# Substitutions in a nanobody against an antibiotic biosynthesis monooxygenase

The target is the antibiotic biosynthesis monooxygenase of *Epibacterium ulvae*.

Target sequence: MVKEAAIISLFPVEEFFGELLTLIESMLDKTRTFEGCEQACLMRSDDPAEVVIFTLWSSAEAYQTYVDWRIESGGLLTVQGMIEQDIKIKSYQVVA

Starting nanobody, numbered sequentially along the chain: QVQLVESGGGLVRTGGSLRLSCAASGSNVIMNLAKWYRQAPGLQREWIATIQGDGSTRYASSVEGRFTGSRENEETVYLYLNNLEPEDTAVYYCEVFVLKRLQSYWGQGTQVTVSS

A model of the two together, with the target as the first chain:
């Protein structure tokens, strides 16, 4: 089965960087329980601040089901006040 | 308020082609992720294609090679359905994620019927 990877970048307001990391970590606990989720990594870079999330999925279908659930649950709205730029989101076919 | 309208469905013979469109209206609407789903009677809704913000596309294995998604502009995307078979008969829906709102919106659906 062809795997899918997704990369999401968040651009935190400086004051909320720590709070954002804590929130995303708690959201990833749930993400890891979804059928087809094989890995979830929370990463950071400083100056300028960036939070990056990598997730690996057993299929594109599994990823799309999860993403729809996350958006429809309202979970992404909780980050809106902690970021200063639009999020970046893209998924990829895993080839190797 | 975002409104999505699918169009382009209809009746077509096996082997035929159709072009579906999904058009958004509303204040400050940019289709950041546009997805196509379909639902045949008695079955669960099936994801079939995603058109991402940069125009790149991802497809379900069931349609890859036959269906092509494309973006015309920030408010309109298409799904080209080629080599249609009776099993492709379904209501086709678009779902659009709008980054400025961090929300998704669904259209009403357009019927595609493929006859033998």
């Amino acid at each position: 089965m062809v795997k899918e990877a997704a990369i999401i970048s968040l651009f935190p307001v400086e004051e909320f960087f720590g709070e954002l990391l804590t929130l995303i970590e708690s959201m990833l606990d749930k993400t890891r329980t979804f059928e087809g989720c094989e890995q979830a990594c929370l990463m950071r870079s400083d100056d300028p601040a960036e939070v990056v999330i990598f997730t690996l999925w057993s299929s594109a279908e599994a990823y799309q089901t999860y993403v729809d659930w996350r958006i429809e649950s309202g979970g992404l709205l909780t980050v809106q006040g902690m970021i200063e730029q639009d999020i970046k989101i893209k998924s990829y076919q895993v080839v190797a | 308020q975002v409104q999505l309208v699918e169009s382009g469905g209809g009746l077509v013979r096996t082997g035929g082609s159709l072009r579906l469109s999904c058009a958004a209206s509303g204040s400050n609407v940019i289709m950041n992720l546009a997805k196509w789903y379909r639902q045949a009677p008695g079955l669960q809704r099936e994801w079939i294609a995603t058109i991402q913000g940069d125009g790149s596309t991802r497809y379900a294995s069931s349609v890859e090679g036959r269906f092509t998604g494309s973006r015309e502009n920030e408010e309109t995307v298409y799904l080209y359905l080629n080599n249609l078979e009776p099993e492709d008969t379904a209501v086709y829906y678009c779902e659009v994620f709008v980054l400025k709102r961090l929300q998704s919106y669904w259209g009403q659906g357009t019927q595609v019927t493929v006859s033998s």

Every structure and every effect on binding described here is a presumably sensible estimate from a structure prediction model, and none has been measured.

## Phe97Tyr and Leu102Pro

The first candidate makes Phe97Tyr and Leu102Pro in the binder's CDR3 and scores far below the starting nanobody, which remains the working design. Phe97 originally rests against the target's helical Ile71 and Leu76, and Leu102 against its Leu76, Leu77 and Gln80. The candidate has no reliably modelled binding mode, so its contacts are unknown. Tyrosine may bring a hydroxyl into a nonpolar patch, while proline may both shrink the contact and distort the loop.

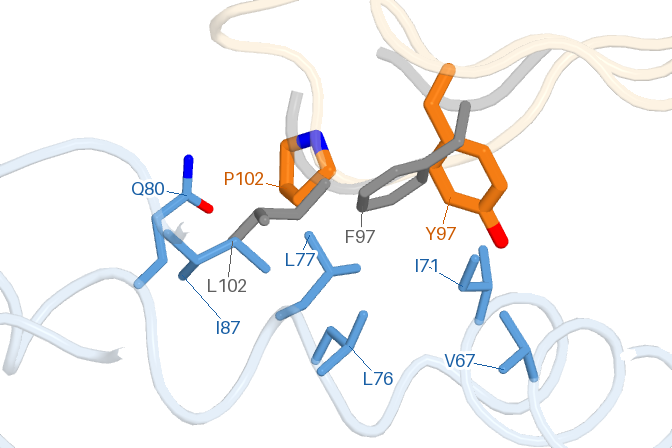
Phe97Tyr and Leu102Pro laid onto the earlier pose near target Ile71, Leu76 and Leu77, with old side chains gray, new ones orange and target residues blue. Throughout, dashed lines are the polar contacts of just the one model drawn; the text goes by what most predictions agree on, which may be fewer bonds.

## Thr50Tyr and Arg58Trp

Predicted affinity decreases sharply with Thr50Tyr and Arg58Trp in CDR2. In the working design, Thr50 hydrogen-bonds to target Gln64, while Arg58 forms a salt bridge with target Glu4 and lies against Gln93. No dependable complex emerges for the candidate. Tryptophan cannot replace the charge pair, and tyrosine may be too large for the space at position 50, but their effects cannot be separated.

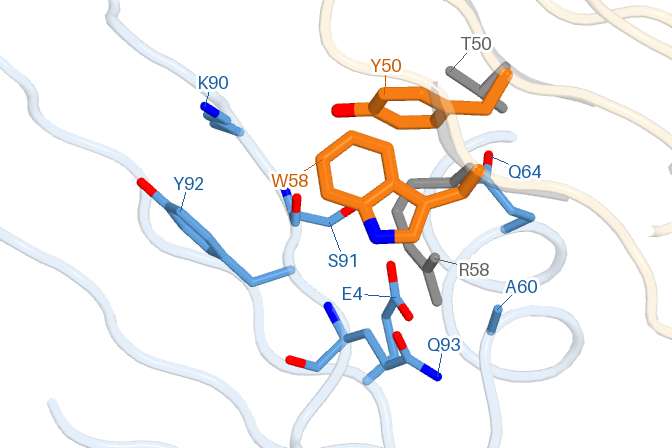
Thr50Tyr and Arg58Trp superimposed on the earlier pose, with target Glu4, Gln64 and Gln93.

## Gln52Thr and Phe97Tyr

Pairing Gln52Thr in CDR2 with Phe97Tyr in CDR3 is predicted to be very harmful. Gln52 normally reaches a target strand, touching Lys90 and hydrogen-bonding to the backbone of Ser91, and threonine is probably too short to do so. The candidate's placement is too uncertain to check this. Tyrosine at 97 now appears in two poor candidates, which makes it suspect without isolating its effect.

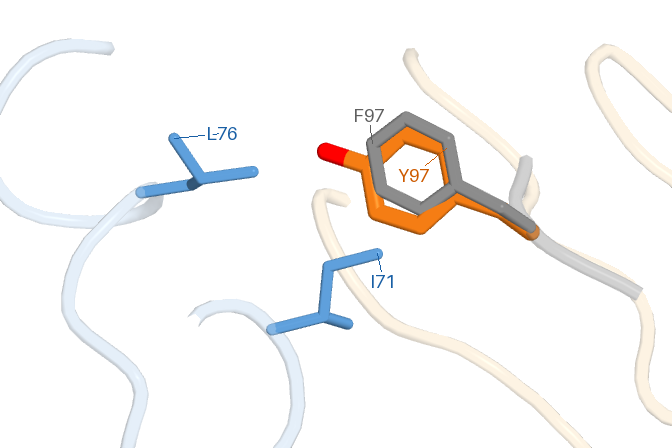
Phe97Tyr laid onto the earlier pose beside target Ile71 and Leu76.

## Thr50Gly and Ser56Leu

With Thr50Gly and Ser56Leu, both in CDR2, the candidate scores far below the working design. Glycine removes the hydroxyl that bonds to target Gln64 and makes the backbone more flexible. Leucine replaces a serine that only grazes target Lys90, so it may find little nonpolar surface to cover. Both explanations are tentative, since the new complex cannot be modelled with confidence.

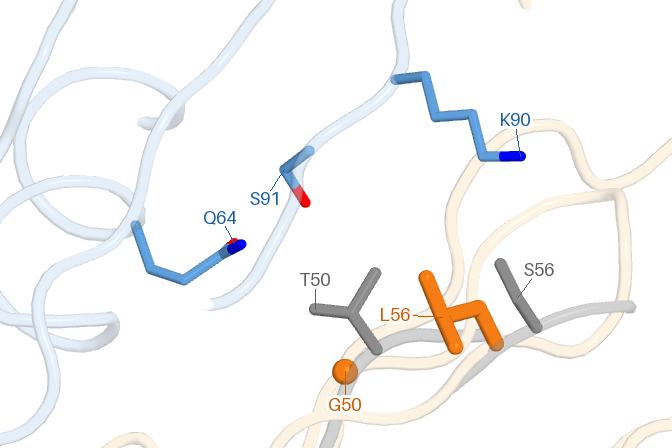
Thr50Gly and Ser56Leu with target Gln64, Lys90 and Ser91.

## Leu33Phe and Lys35His

The CDR1 substitutions Leu33Phe and Lys35His greatly decrease predicted affinity. Leu33 sits against target Ile89, and Lys35 engages a target helix through a hydrogen bond to Gln64 and a salt bridge to Asp68. The candidate yields no trustworthy arrangement. Histidine, shorter and mostly uncharged, is unlikely to preserve the bridge, and phenylalanine may crowd the space that leucine fills.

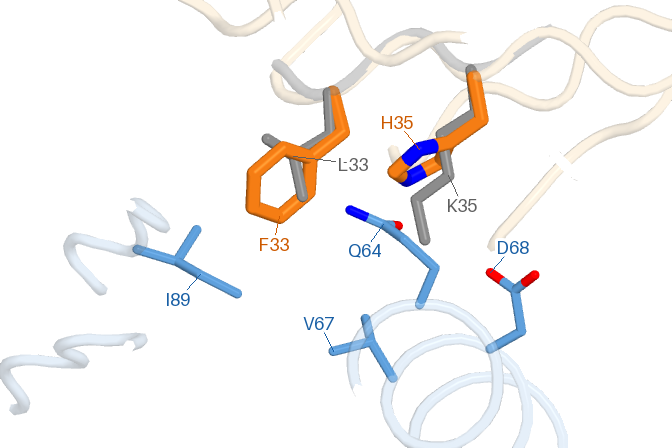
Leu33Phe and Lys35His overlaid on the earlier pose, near target Gln64, Asp68 and Ile89.

## Lys35Leu and Gln52Asn

Lys35Leu in CDR1 and Gln52Asn in CDR2 are together predicted to be strongly harmful. Leucine has no amino group to offer target Gln64 and Asp68. Asparagine keeps glutamine's amide but is one methylene shorter, and may fall short of the backbone of target Ser91. The model leaves the new contacts unresolved, and the starting sequence is still the working design.

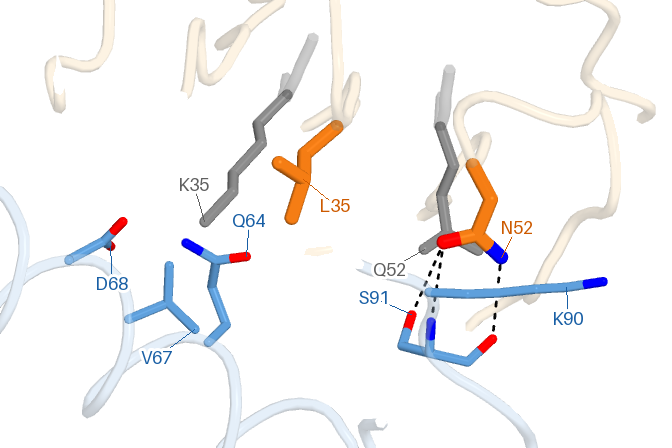
Lys35Leu and Gln52Asn with target Gln64, Asp68, Lys90 and Ser91.

## Glu95Arg and Leu102Tyr

Predicted affinity increases with Glu95Arg and Leu102Tyr in CDR3, and both enter the working design. Glu95 holds a negative charge close to the target's Asp68 and Glu72, whereas arginine forms salt bridges with both. Tyr102 retains contact with target Leu77 and Gln80 but not Leu76, and binder Lys100 loses its bridge to target Asp86. Turning repulsion into attraction at 95 is the likeliest source of the gain, although that substitution is not tested alone.

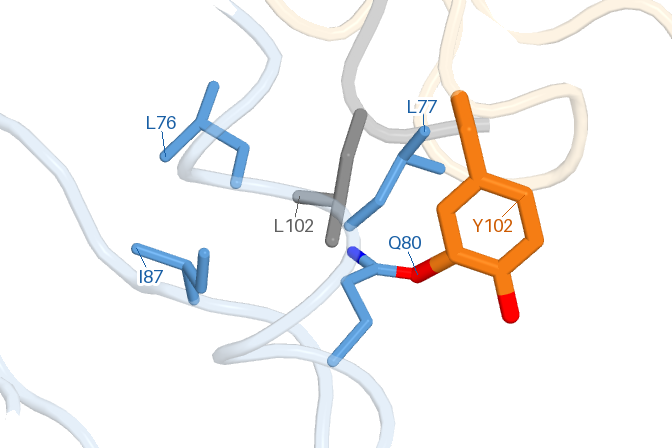
Leu102Tyr among target Leu76, Leu77, Gln80 and Ile87.

## Ser56Gln and Leu99Phe

A candidate carrying Ser56Gln in CDR2 and Leu99Phe in CDR3 scores below the new working design. Gln56 gains a hydrogen bond to the backbone of target Ser91, and Phe99 touches target Ile87 as well as leucine's partner, Asp86. However, binder Gln52 loses its own bond to Ser91, and neither it nor binder Asp54 still packs against target Lys90. The new glutamine may simply displace an existing interaction, at some cost to its neighbours.

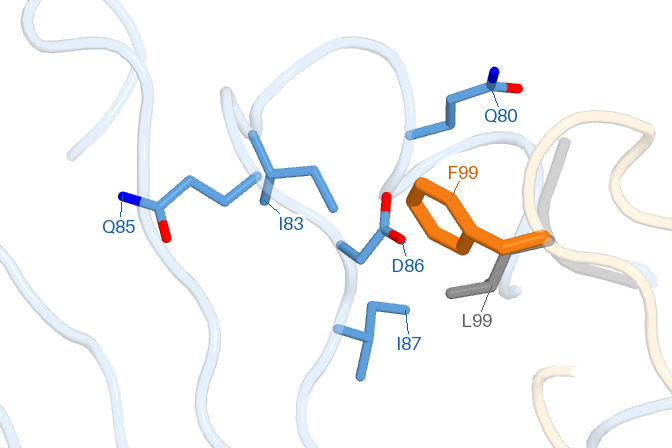
Leu99Phe beside target Gln80, Asp86 and Ile87.

## Lys35Asn and Ser56Ala

Combining Lys35Asn in CDR1 with Ser56Ala in CDR2 is predicted to be harmful. Asparagine only brushes target Gln64 and Asp68, giving up lysine's hydrogen bond and salt bridge, while Ala56 stays as marginal to target Lys90 as serine. Some CDR2 packing on target Lys90 and Tyr92 also disappears, though binder Lys100 regains its bridge to target Asp86. The loss of reach and charge at 35 is a plausible cause, consistent with the histidine and leucine candidates.

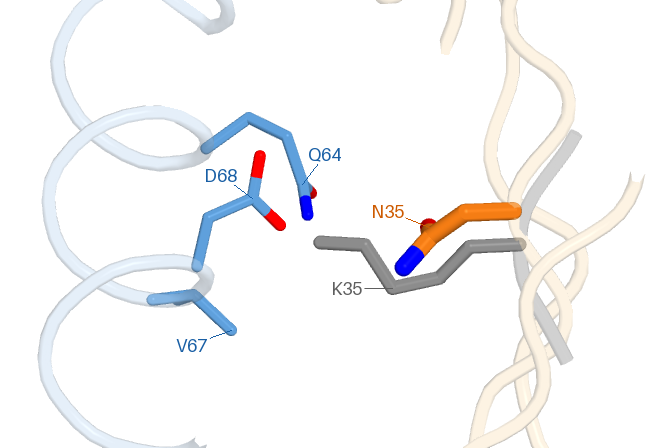
Lys35Asn facing target Gln64, Val67 and Asp68.

## Gln52Glu and Asp54Trp

When CDR2 takes Gln52Glu and Asp54Trp, predicted affinity decreases steeply. Glu52 preserves glutamine's contacts and adds a hydrogen bond to target Ser91. Trp54 gives up aspartate's salt bridge with target Lys90 and leans on Lys88 instead, while binder Arg58 loses packing against target Glu4 and Tyr92. The contacts point more toward position 54, where a bulky neutral ring replaces a matched charge, but either substitution could contribute.

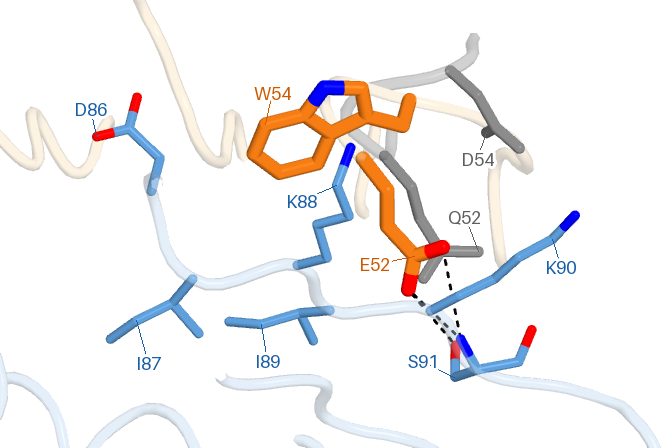
Gln52Glu and Asp54Trp along target Lys88, Lys90 and Ser91.

## Lys100Glu and Tyr102Leu

In CDR3, Lys100Glu and the reversion Tyr102Leu are jointly predicted to be helpful, and both are carried forward. Lys100 has no stable partner at this stage, whereas Glu100 hydrogen-bonds through its backbone to target Gln80. Leu102 touches target Leu77 and Gln80, as tyrosine does. Binder Leu99 gains contact with target Ile89, while binder Thr50 loses its bond to Gln64. Since the new bond uses the main chain, the benefit may reflect a better seated loop more than any direct role for the carboxylate.

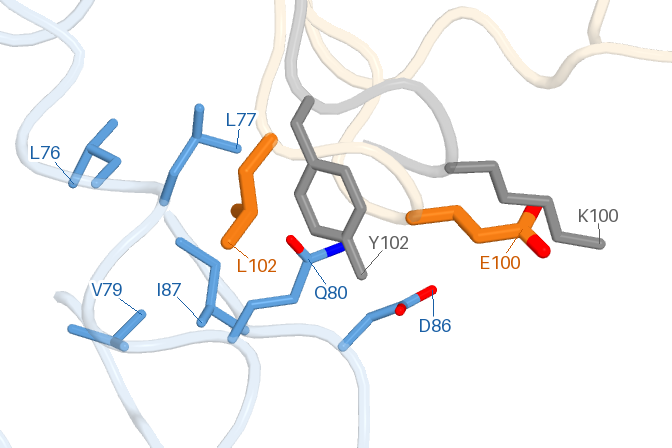
Lys100Glu and Tyr102Leu with target Leu77, Gln80 and Asp86.

## Leu102Trp and Ser104Arg

Enlarging two CDR3 residues through Leu102Trp and Ser104Arg gives a candidate that scores far below the working design. Tryptophan adds target Leu76 and Ile87 to leucine's contacts, and arginine lies against target Ile71 and Glu72, where serine only skims Ile71. The Thr50 hydrogen bond returns, but binder Phe97 loses target Leu76 and binder Leu99 loses target Ile89. The added bulk may push its neighbours out of place, although the contacts alone do not explain so large a decline.

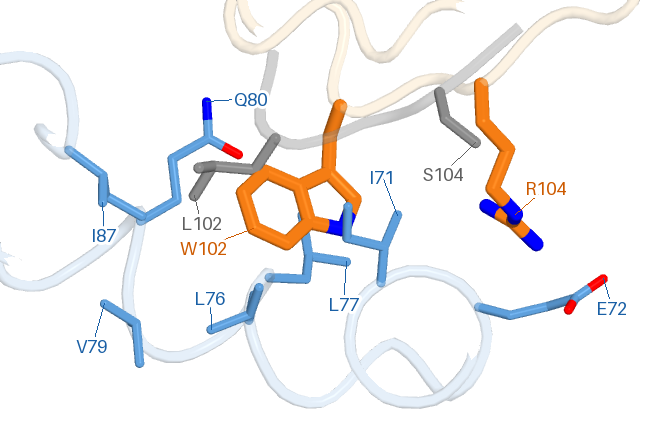
Leu102Trp and Ser104Arg near target Ile71, Glu72, Leu76 and Ile87.

## Arg58Lys and Leu99Arg

A large decrease in predicted affinity follows Arg58Lys in CDR2 and Leu99Arg in CDR3. Arg58 spreads across target Glu4, Tyr92 and Gln93 and pairs with the charge of Glu4, while Leu99 contacts target Asp86, Ile87 and Ile89. The candidate cannot be placed reliably. Lysine keeps the charge but lacks the flat guanidinium group, and arginine at 99 may be costly beside the isoleucines despite the nearby aspartate.

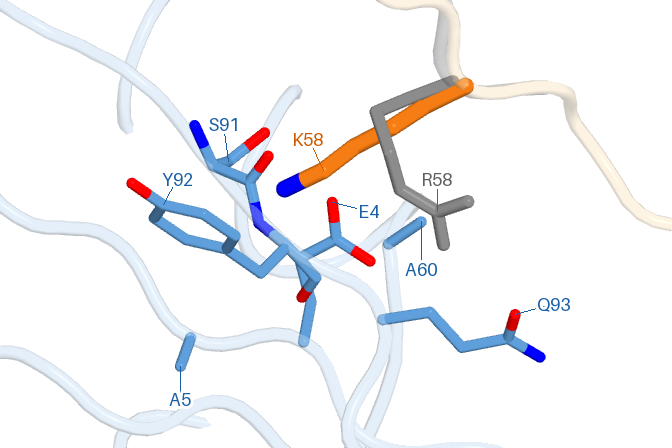
Arg58Lys superimposed on the earlier pose, with target Glu4, Tyr92 and Gln93.

## Tyr59Ala and Ser104Pro

Tyr59Ala in CDR2, made with Ser104Pro in CDR3, is predicted to be harmful. Alanine loses tyrosine's faint contact with target Ala60, while proline settles more closely than serine against target Ile71. Binder Thr50 recovers its bond to target Gln64, but Leu99 leaves target Ile89. These small shifts offer no clear explanation. The cost may lie within the nanobody, from removing an aromatic ring or restricting the backbone.

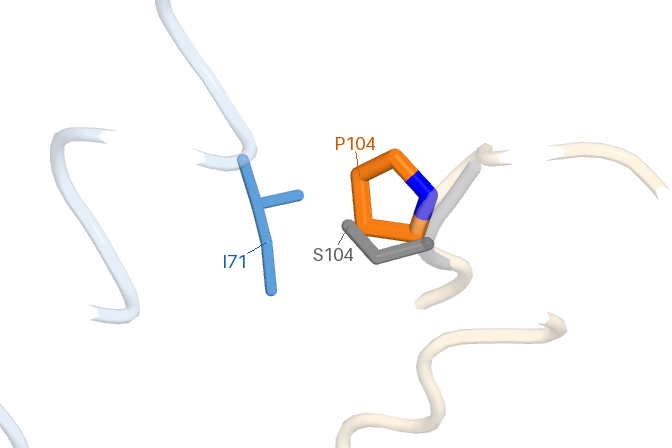
Ser104Pro next to target Ile71.

## Arg95Trp and Leu99Ile

The CDR3 pair Arg95Trp and Leu99Ile scores below the working design. Tryptophan touches target Ile71 and hydrogen-bonds to Glu72, but forfeits the salt bridges to Asp68 and Glu72. Ile99 keeps target Asp86 and Ile87 and loses Ile89. Elsewhere in the binder, Thr50 and Trp106 gain hydrogen bonds, while Leu33, Tyr37 and Ala60 lose packing. Neutral contacts appear to be an inadequate exchange for charge pairing on this acidic helix, though the branched isoleucine may share the blame.

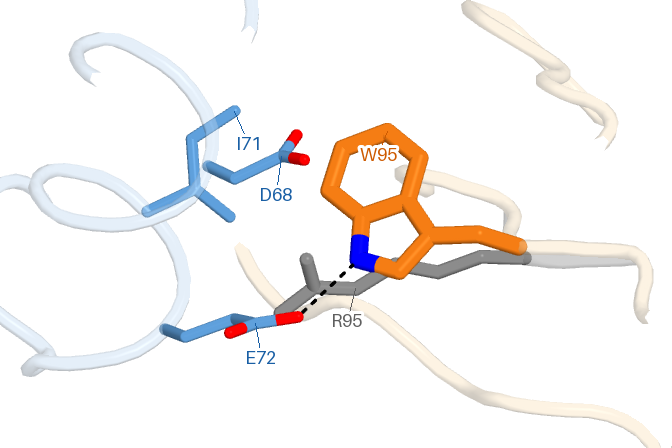
Arg95Trp facing target Asp68, Ile71 and Glu72.

## Phe97Ser and Glu100Asp

With Phe97Ser and Glu100Asp in CDR3, predicted affinity decreases greatly. Small, polar serine is unlikely to cover target Ile71 and Leu76 as phenylalanine does. Aspartate at 100 keeps the charge and could in principle keep the backbone bond to target Gln80. That makes position 97 the more probable cause, but there is no convincing model of this complex to support the inference.

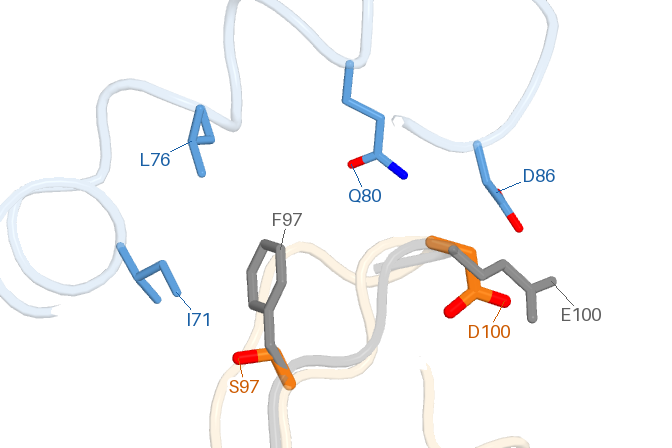
Phe97Ser and Glu100Asp with target Ile71, Leu76, Gln80 and Asp86.

## Gly53Leu and Phe97Ile

The candidate with Gly53Leu in CDR2 and Phe97Ile in CDR3 scores above the working design and replaces it. Neither glycine nor leucine at 53 makes a lasting contact with the target. Ile97 keeps target Ile71 but releases Leu76, and binder Thr50 bonds to target Gln64 again. That bond also returns in poorer candidates, so the contacts do not readily explain the gain. A compact aliphatic residue may fit the helix better, or Leu53 may steady CDR2.

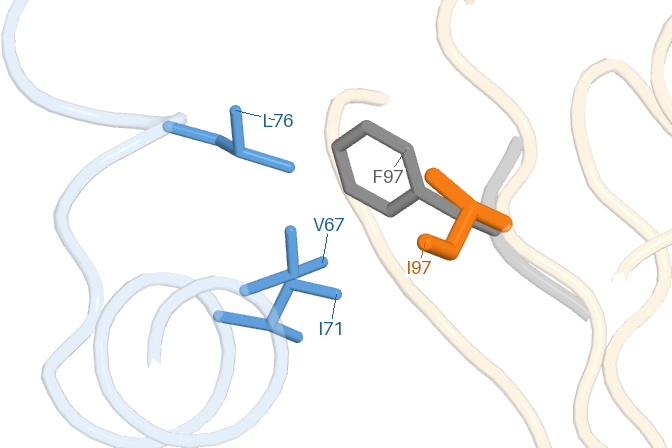
Phe97Ile beside target Val67, Ile71 and Leu76.

## Ile97Leu and Leu102Val

Ile97Leu and Leu102Val in CDR3 are predicted to be harmless, scoring about level with the working design, which stays unchanged. Leu97 meets target Ile71 just as isoleucine does, and Val102 preserves leucine's contacts with target Leu76, Leu77 and Gln80. This largely nonpolar surface seems to accept aliphatic side chains of somewhat different shapes.

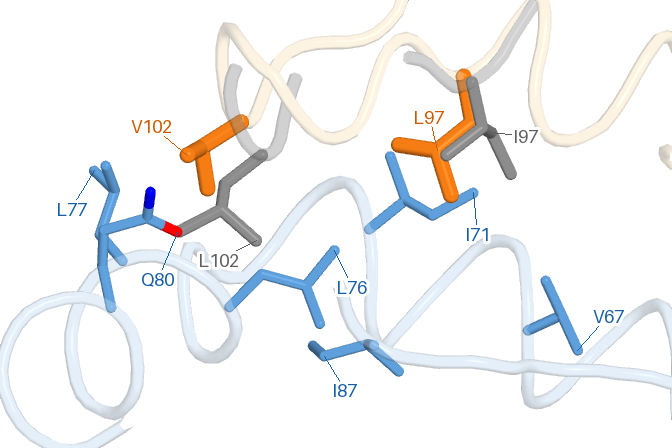
Ile97Leu and Leu102Val against target Ile71, Leu76, Leu77 and Gln80.

## The design with Gly53Leu, Glu95Arg, Phe97Ile and Lys100Glu

The best design carries these four substitutions, with position 102 back at its original leucine. It scores far above the starting nanobody, and its interface is predicted with confidence.

Final sequence: QVQLVESGGGLVRTGGSLRLSCAASGSNVIMNLAKWYRQAPGLQREWIATIQLDGSTRYASSVEGRFTGSRENEETVYLYLNNLEPEDTAVYYCRVIVLERLQSYWGQGTQVTVSS

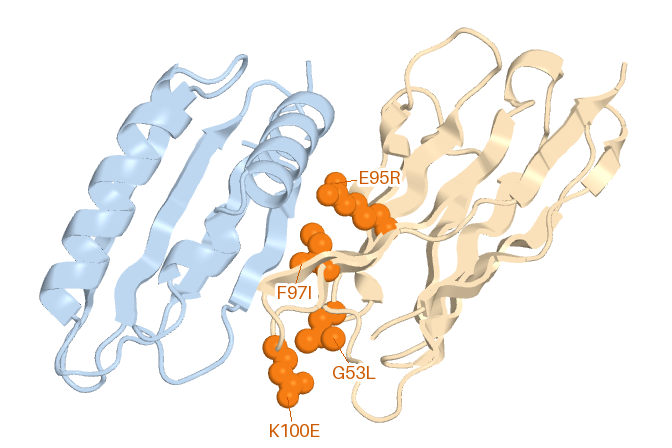
The whole final complex, with the target pale blue, the binder pale orange and the side chains that differ from the start as orange spheres.

## What this target wants from a binder

Opposite the target's acidic helix, the predictions favor long, positively charged side chains: Lys35 for Gln64 and Asp68, and Arg95 for Asp68 and Glu72. Binder Tyr37 and Thr50 add hydrogen bonds there. The binder's framework residues Trp47, Ala60 and Ser61 gather around target Glu61, though these, like Tyr37, are never varied.

Along the target's strands, the favored residues combine reach with complementary polarity. Binder Gln52 bonds to the backbone of Ser91, Asp54 pairs with Lys90, and Arg58 pairs with Glu4 while covering Tyr92 and Gln93.

On the nonpolar patches, the predictions favor medium-sized aliphatic residues: Leu33 against target Ile89, isoleucine or leucine at 97 against Ile71, Leu99 against Ile87, and leucine or valine at 102 against Leu76 and Leu77. Binder Leu53 and Glu100 accompany predicted gains, but their individual roles are unresolved.

The predictions argue against an acid at binder position 95, loss of charge at 35, 54 or 58, shorter side chains at 52, hydroxyl groups at 97, and proline at 102 or 104. Added bulk is often disfavored even when it creates contacts, and every candidate that introduces tryptophan scores below its working design. Because all substitutions come in pairs, these preferences are inferences, firmest where several candidates agree.